# Editing a minibinder against a RelE/ParE family toxin

A phenylalanine on a target helix marked the site studied here, on a type II toxin-antitoxin system RelE/ParE family toxin from Pseudomonadota. The binder was a helical protein of 81 residues. Every structure and outcome below was computed, and none was confirmed by experiment.

Target sequence: MSWEVSFEAPAQAEIAEAFDWYEQRSYGLGGDFLRVIAAAAEHLERNPEAFPAARGRFRRILLRRFPYALHFELLNGQRVSVLACLHHRRDPARWPGN

Starting binder: SADEHRREFLRKLKQLAKRLLDVAQHKAKDSKHKELKALIKRMEDLLKAIEENEQSLARLPELRGEFLAAVLKFLAVYKKA

The predicted pose of the binder on its target:
């Protein structure tokens, strides 16, 4: 059985910000970041329940290589809603631009 | 300003998207994988829509999301192919 993964607008914005940061650091590093996110989304498609809820309905998956996590919830109809892509050493209250 | 940051982001995402699209087109040129070809077509259409809507703050977040989803799906499917 396969879950459908979607990225909500806040997560998209956070992924875009991280992509810009990595690409500025080194050409091509942003692309590597996106490939790692694609691999994480593939995990969520197969078995999102392997990542237990920590608070309420929210779950998280840590990205390989990069110090970010995808925060998501499970919705009816075998759908995964990715709500945020956040740096490990920051919480949402400490995002740049808040 | 927030508008300048959003425009800069879309410009850089468009540049990466063009690079990934070029690579995907070359990789799929020899492939019989119909889903990869369909995703390339989807990315092409979305890139065109992004370019047509660069000045529209109302449309850009939606197009960004659709393009990111297509890119992520392509990368996942390509890895398996």
């Amino acid at each position: 059985m396969s879950w459908e993964v979607s990225f909500e607008a806040p997560a998209q914005a956070e992924i875009a910000e991280a992509f810009d940061w990595y690409e500025q650091r080194s050409y091509g590093l942003g692309g590597d970041f996106l490939r790692v996110i694609a691999a994480a989304a593939e995990h969520l498609e197969r078995n999102p329940e392997a990542f237990p809820a920590a608070r309420g309905r929210f779950r998280r998956i840590l990205l390989r290589r990069f110090p970010y996590a995808l925060h998501f919830e499970l919705l009816n109809g075998q759908r995964v809603s990715v709500l945020a892509c956040l740096h490990h050493r920051r919480d949402p209250a400490r995002w740049p631009g808040n | 300003s927030a508008d300048e940051h959003r425009r800069e982001f879309l410009r850089k995402l468009k540049q990466l998207a063009k690079r990934l699209l070029d690579v995907a087109q070359h990789k799929a040129k020899d492939s019989k994988h119909k889903e990869l070809k369909a995703l390339i077509k989807r990315m092409e259409d979305l890139l065109k829509a992004i370019e047509e809507n660069e000045q529209s703050l109302a449309r850009l977040p939606e197009l960004r999301g659709e393009f990111l989803a297509a890119v992520l799906k392509f990368l996942a499917v390509y890895k398996k192919a």

At the start, binder helix 1 met target Phe19 and Tyr27, while helix 3 covered a surface running from target Gln12 to Leu34 and Glu42. Each round edited the baseline, meaning the best design so far, and was compared with it.

## Round 1: arginine 19 to glycine

Binder Arg19, on helix 1, rested against target Tyr27. The glycine variant was scored, and the predicted verdict was detrimental. No reliable pose emerged, and the edit was dropped. Glycine removes the side chain and tends to loosen helices, either of which could have mattered.

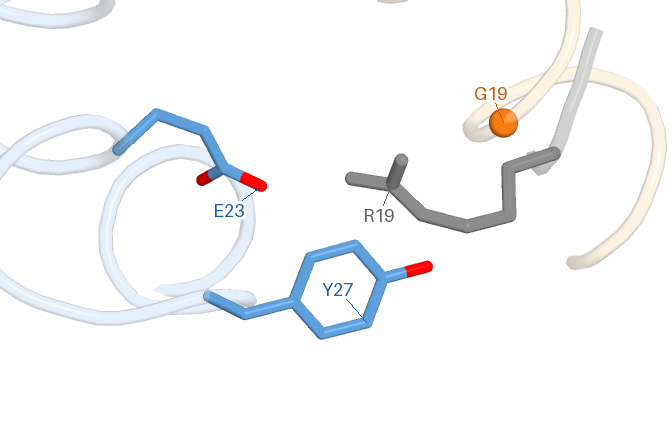
Arginine 19 (gray) to glycine (orange), laid onto the earlier pose, with target Glu23 and Tyr27 in blue. Only one of the repeated predictions is pictured each time, with dashes for its possible hydrogen bonds; the text counts only contacts that most of the models share.

## Round 2: arginine 19 to leucine

The same arginine beside target Tyr27 became leucine. In its presence, predicted binding appeared diminished, so Arg19 stayed. The binder's placement was uncertain. Since leucine suits helices, the loss suggested a need for arginine's reach or charge.

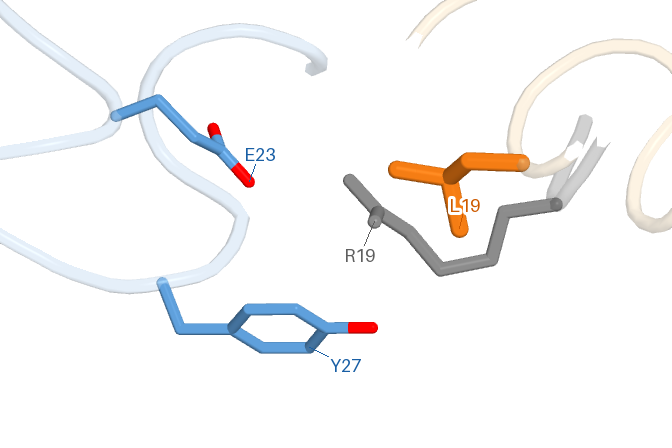
Arginine 19 to leucine, laid onto the earlier pose, with target Glu23 and Tyr27.

## Round 3: leucine 75 to valine

Binder Leu75, on helix 3, lay against target Leu34 and Arg35. Bearing valine, the binder was predicted to bind less strongly, and the baseline stood. No dependable complex was modelled. Valine is shorter and less suited to helices, which may have contributed.

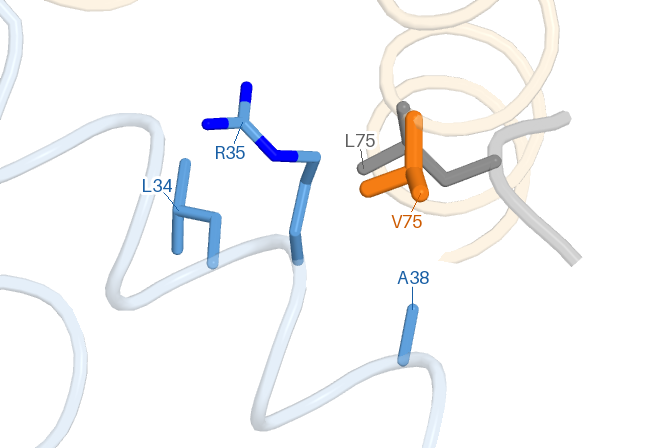
Leucine 75 to valine, with target Leu34, Arg35 and Ala38.

## Round 4: leucine 75 to glutamine

Glutamine replaced the same leucine next to target Leu34 and Arg35. This variant was predicted to bind less tightly than the baseline and was set aside. Its pose was unresolved, but a neutral amide perhaps gave up hydrophobic contact without compensation.

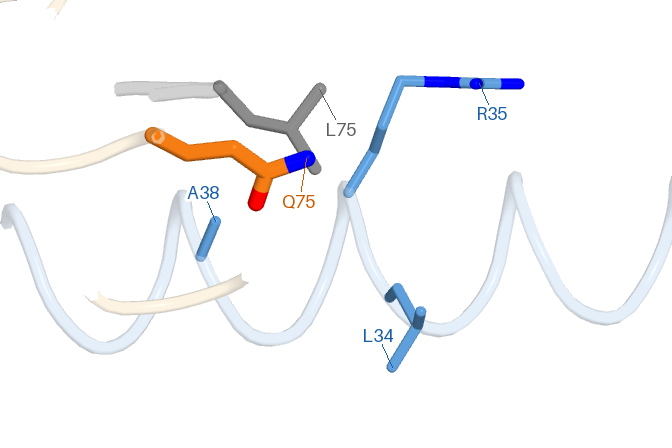
Leucine 75 to glutamine, with target Leu34, Arg35 and Ala38.

## Round 5: leucine 75 to glutamate

The leucine touching target Leu34 and Arg35 next became glutamate. The computed affinity exceeded that of the baseline, and the edit was kept.

Glu75 retained both contacts. Elsewhere, binder Lys80 lost its salt bridge to target Glu42, and binder Lys27 came near the similarly positive target Arg35. Given glutamine's result, negative charge beside Arg35 was the likely benefit, although no salt bridge was modelled there.

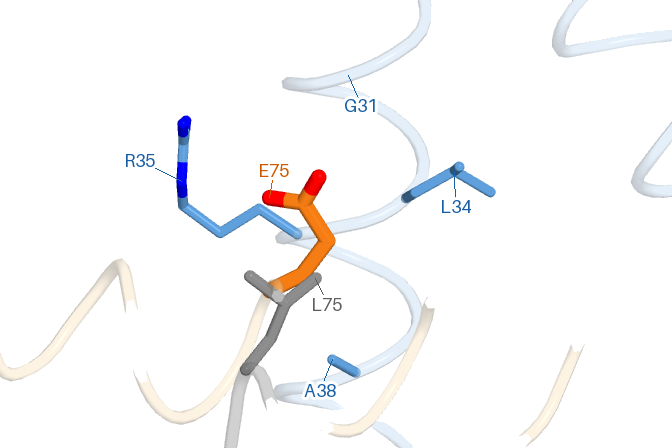
Leucine 75 to glutamate, with target Gly31, Leu34, Arg35 and Ala38.

## Round 6: arginine 19 to glycine

In the new baseline, binder Arg19 formed a salt bridge with target Asp20. Taken on its own, glycine was predicted to disfavor binding strongly, and arginine remained. The variant had no trustworthy pose. Removing the charge pair probably compounded the cost of glycine in a helix.

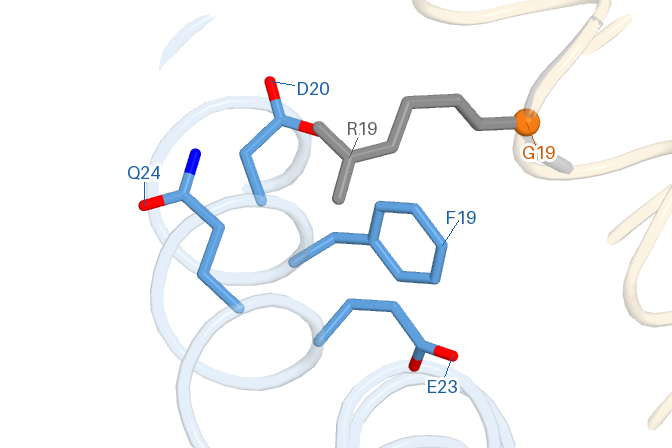
Arginine 19 to glycine, laid onto the earlier pose, with target Phe19, Asp20, Glu23 and Gln24.

## Round 7: glycine 65 to threonine

Binder Gly65, on helix 3, grazed target Gln12. The computed verdict on threonine was strongly detrimental, leaving the baseline unchanged. No clear arrangement was predicted. The backbone here had hydrogen-bonded to Gln12 in the starting design, so a branched side chain may have blocked a close approach.

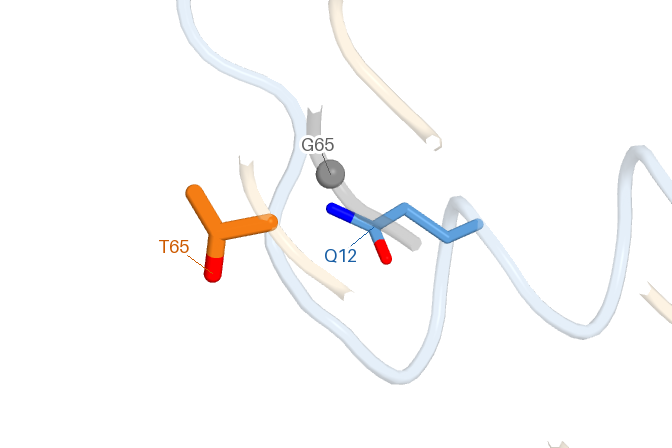
Glycine 65 to threonine, laid onto the earlier pose, with target Gln12.

## Round 8: histidine 26 to valine

Binder His26, on helix 1, made only slight contact with target Tyr27. With valine present, modelled binding appeared diminished, and histidine was retained. The variant could not be placed reliably, and so light a contact did not explain the loss.

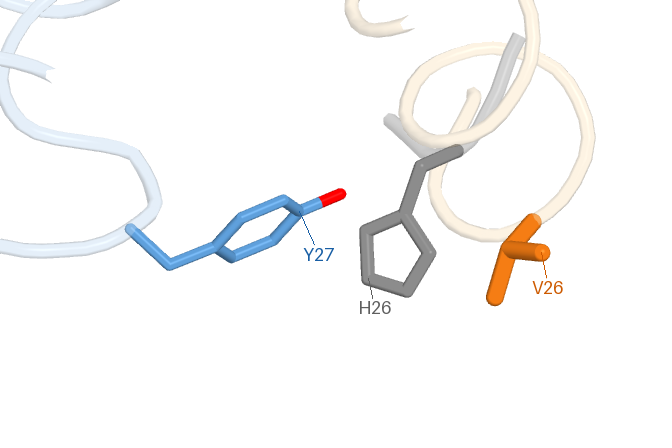
Histidine 26 to valine, laid onto the earlier pose, with target Tyr27.

## Round 9: arginine 64 to leucine

Binder Arg64, on helix 3, brushed target Ala9, Gln12 and Ala13. Bearing leucine, the binder was expected to bind far less strongly, and the edit was discarded. Its pose remained uncertain. Leucine may have lacked the length and hydrogen-bond donors suited to the surface around Gln12.

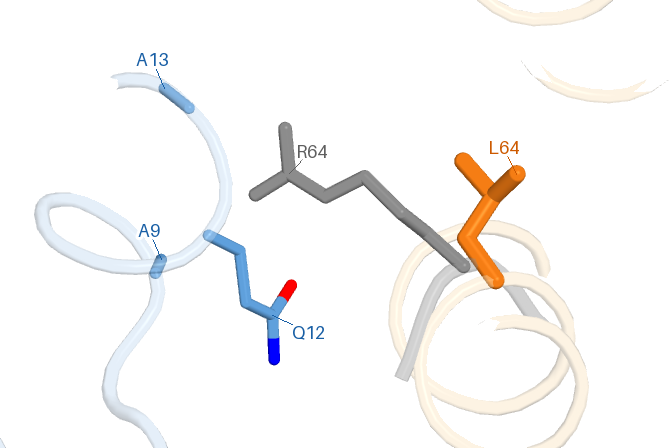
Arginine 64 to leucine, laid onto the earlier pose, with target Ala9, Gln12 and Ala13.

## Round 10: leucine 20 to alanine

Binder Leu20, on helix 1, sat against target Phe19. The alanine variant was predicted to bind more tightly and became the baseline.

Ala20 still touched the ring, now joined by binder Arg19. Target Tyr27 gained a hydrogen bond with binder Asp22 and contact with binder Val23. The smaller side chain plausibly let helix 1 settle closer.

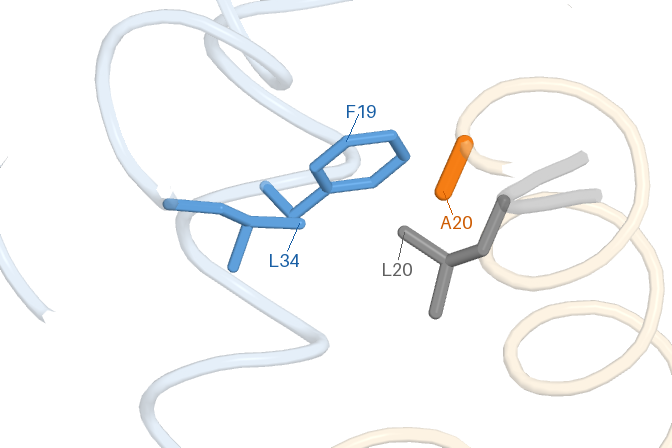
Leucine 20 to alanine, with target Phe19 and Leu34.

## Round 11: leucine 68 to threonine

Binder Leu68, on helix 3, leaned on target Gln12. The predicted affinity with threonine trailed far behind the baseline, so leucine stayed. No credible pose was obtained. A shorter, more polar side chain probably filled this space poorly.

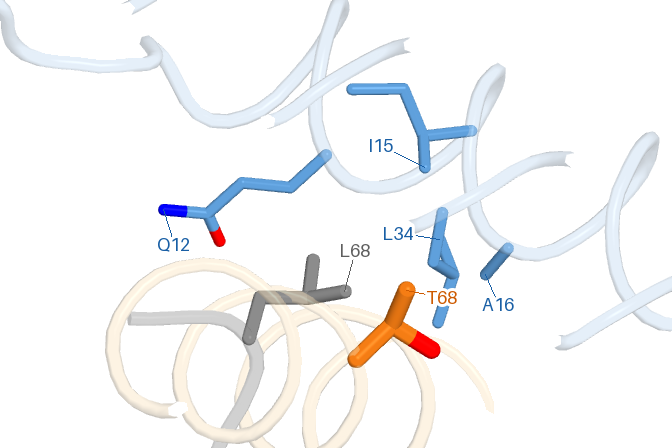
Leucine 68 to threonine, with target Gln12, Ile15, Ala16 and Leu34.

## Round 12: valine 23 to asparagine

Binder Val23, on helix 1, contacted target Tyr27. By itself, asparagine was computed to disfavor binding heavily and was not carried forward. The complex was too uncertain to interpret, though a polar amide was presumably a poorer partner for the aromatic ring.

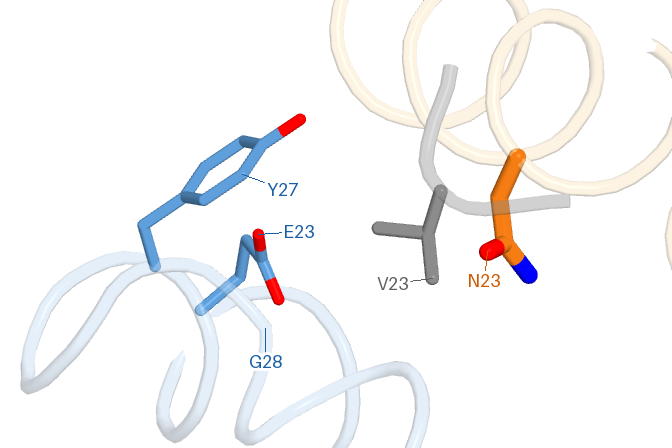
Valine 23 to asparagine, with target Glu23, Tyr27 and Gly28.

## Round 13: valine 71 to alanine

Binder Val71, on helix 3, pressed against target Leu34. The predicted verdict on alanine was strongly beneficial, and the edit entered the baseline.

Ala71 only skimmed Leu34, but binder Arg19 regained its salt bridge to target Asp20. Binder Val23 also reached target Gly28, and binder Glu75 met target Gly31. Less bulk may have seated both helices better, perhaps helped by alanine's preference for helices.

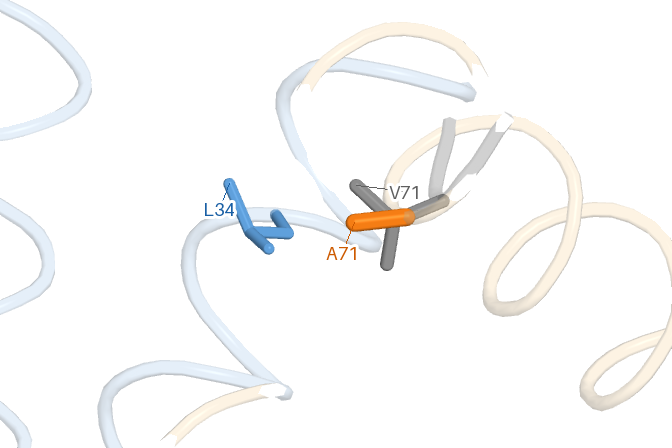
Valine 71 to alanine, with target Leu34.

## Round 14: leucine 72 to tyrosine

Binder Leu72, on helix 3, nestled among target Phe7, Leu34, Ile37 and Ala38. With tyrosine there, predicted binding appeared greatly diminished, and the baseline held.

Tyr72 touched the same residues, while binder Lys79 replaced Lys27 as the positive charge near target Arg35. The contacts alone did not explain the drop, but this nonpolar pocket may have been ill suited to a larger ring carrying a hydroxyl.

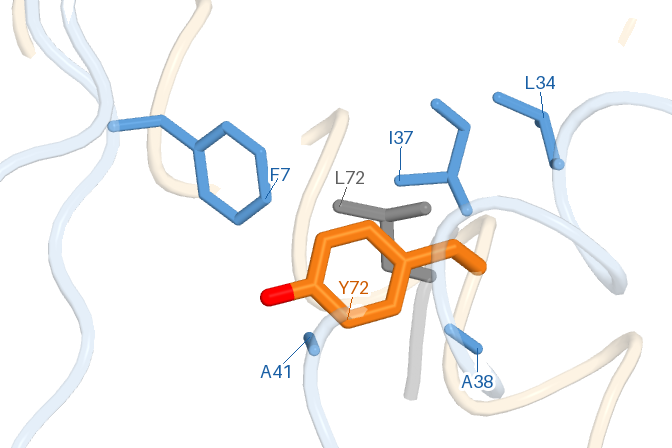
Leucine 72 to tyrosine, with target Phe7, Leu34, Ile37, Ala38 and Ala41.

## Round 15: leucine 16 to phenylalanine

Binder Leu16, on helix 1, touched target Ala16 and Phe19. Bearing phenylalanine, the binder was predicted to bind more strongly, and the edit was adopted.

Phe16 kept both partners, and binder Leu68 gained contact with target Ile15. Binder Arg19 and Val23 lost their packing against target Glu23 and Gly28, respectively. A broader aromatic surface beside target Phe19 likely outweighed those losses.

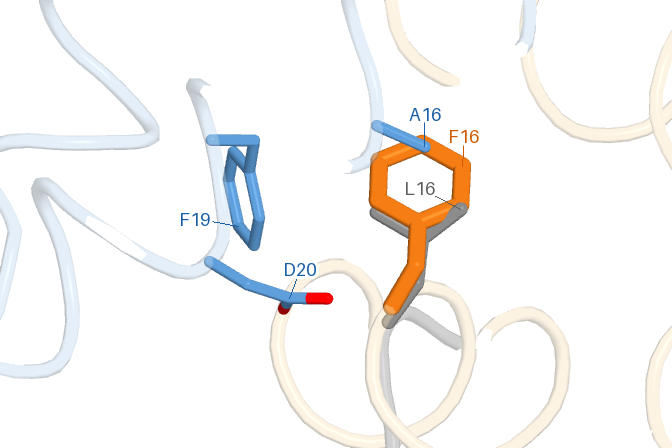
Leucine 16 to phenylalanine, with target Ala16, Phe19 and Asp20.

## Round 16: valine 23 to isoleucine

Binder Val23 still rested on target Tyr27. The computed affinity with isoleucine roughly equalled that of the baseline, so valine remained. Ile23 kept that contact and added target Phe19, Glu23 and Gly31, but binder His26 lost its packing against Tyr27. The changes may have cancelled out.

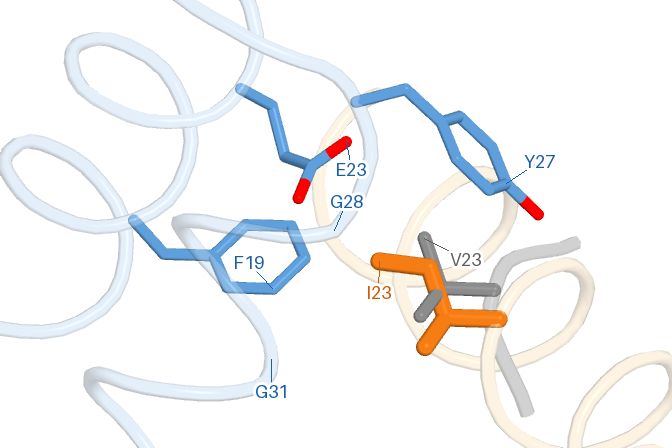
Valine 23 to isoleucine, with target Phe19, Glu23, Tyr27, Gly28 and Gly31.

## The best design

The round 15 variant ranked best, with a confidently modelled interface and far better predicted binding than the start. It carried leucine 16 to phenylalanine, leucine 20 to alanine, valine 71 to alanine and leucine 75 to glutamate.

Final binder: SADEHRREFLRKLKQFAKRALDVAQHKAKDSKHKELKALIKRMEDLLKAIEENEQSLARLPELRGEFLAAALKFEAVYKKA

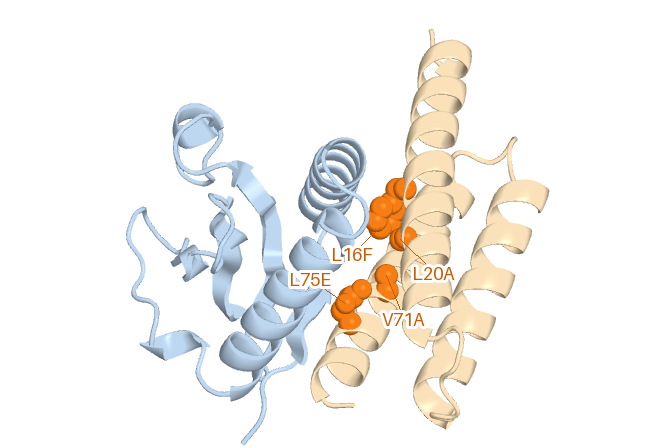
The whole final complex, with the target pale blue, the binder pale orange and side chains that differ from the start as orange spheres.

## What this target wanted from a binder

On binder helix 1, the predictions favored surrounding target Phe19 with an aromatic residue at position 16, a small one at 20 and an arginine at 19 that also paired with target Asp20. Beside target Tyr27, they favored valine or isoleucine at binder position 23 and histidine over valine at 26.

On helix 3, they favored Arg64, Gly65 and Leu68 around target Gln12. In the final model, Arg64 and the Gly65 backbone both hydrogen-bonded to that glutamine, and Arg64 also bonded to the backbone of target Ala9. Further along, they preferred a small residue at binder position 71, leucine at 72 in the nonpolar pocket, and glutamate at 75 beside target Arg35.

The predictions argued against replacing either arginine with a shorter, uncharged residue, against extra bulk at binder positions 20, 65, 71 and 72, and against small polar side chains at 23 and 68.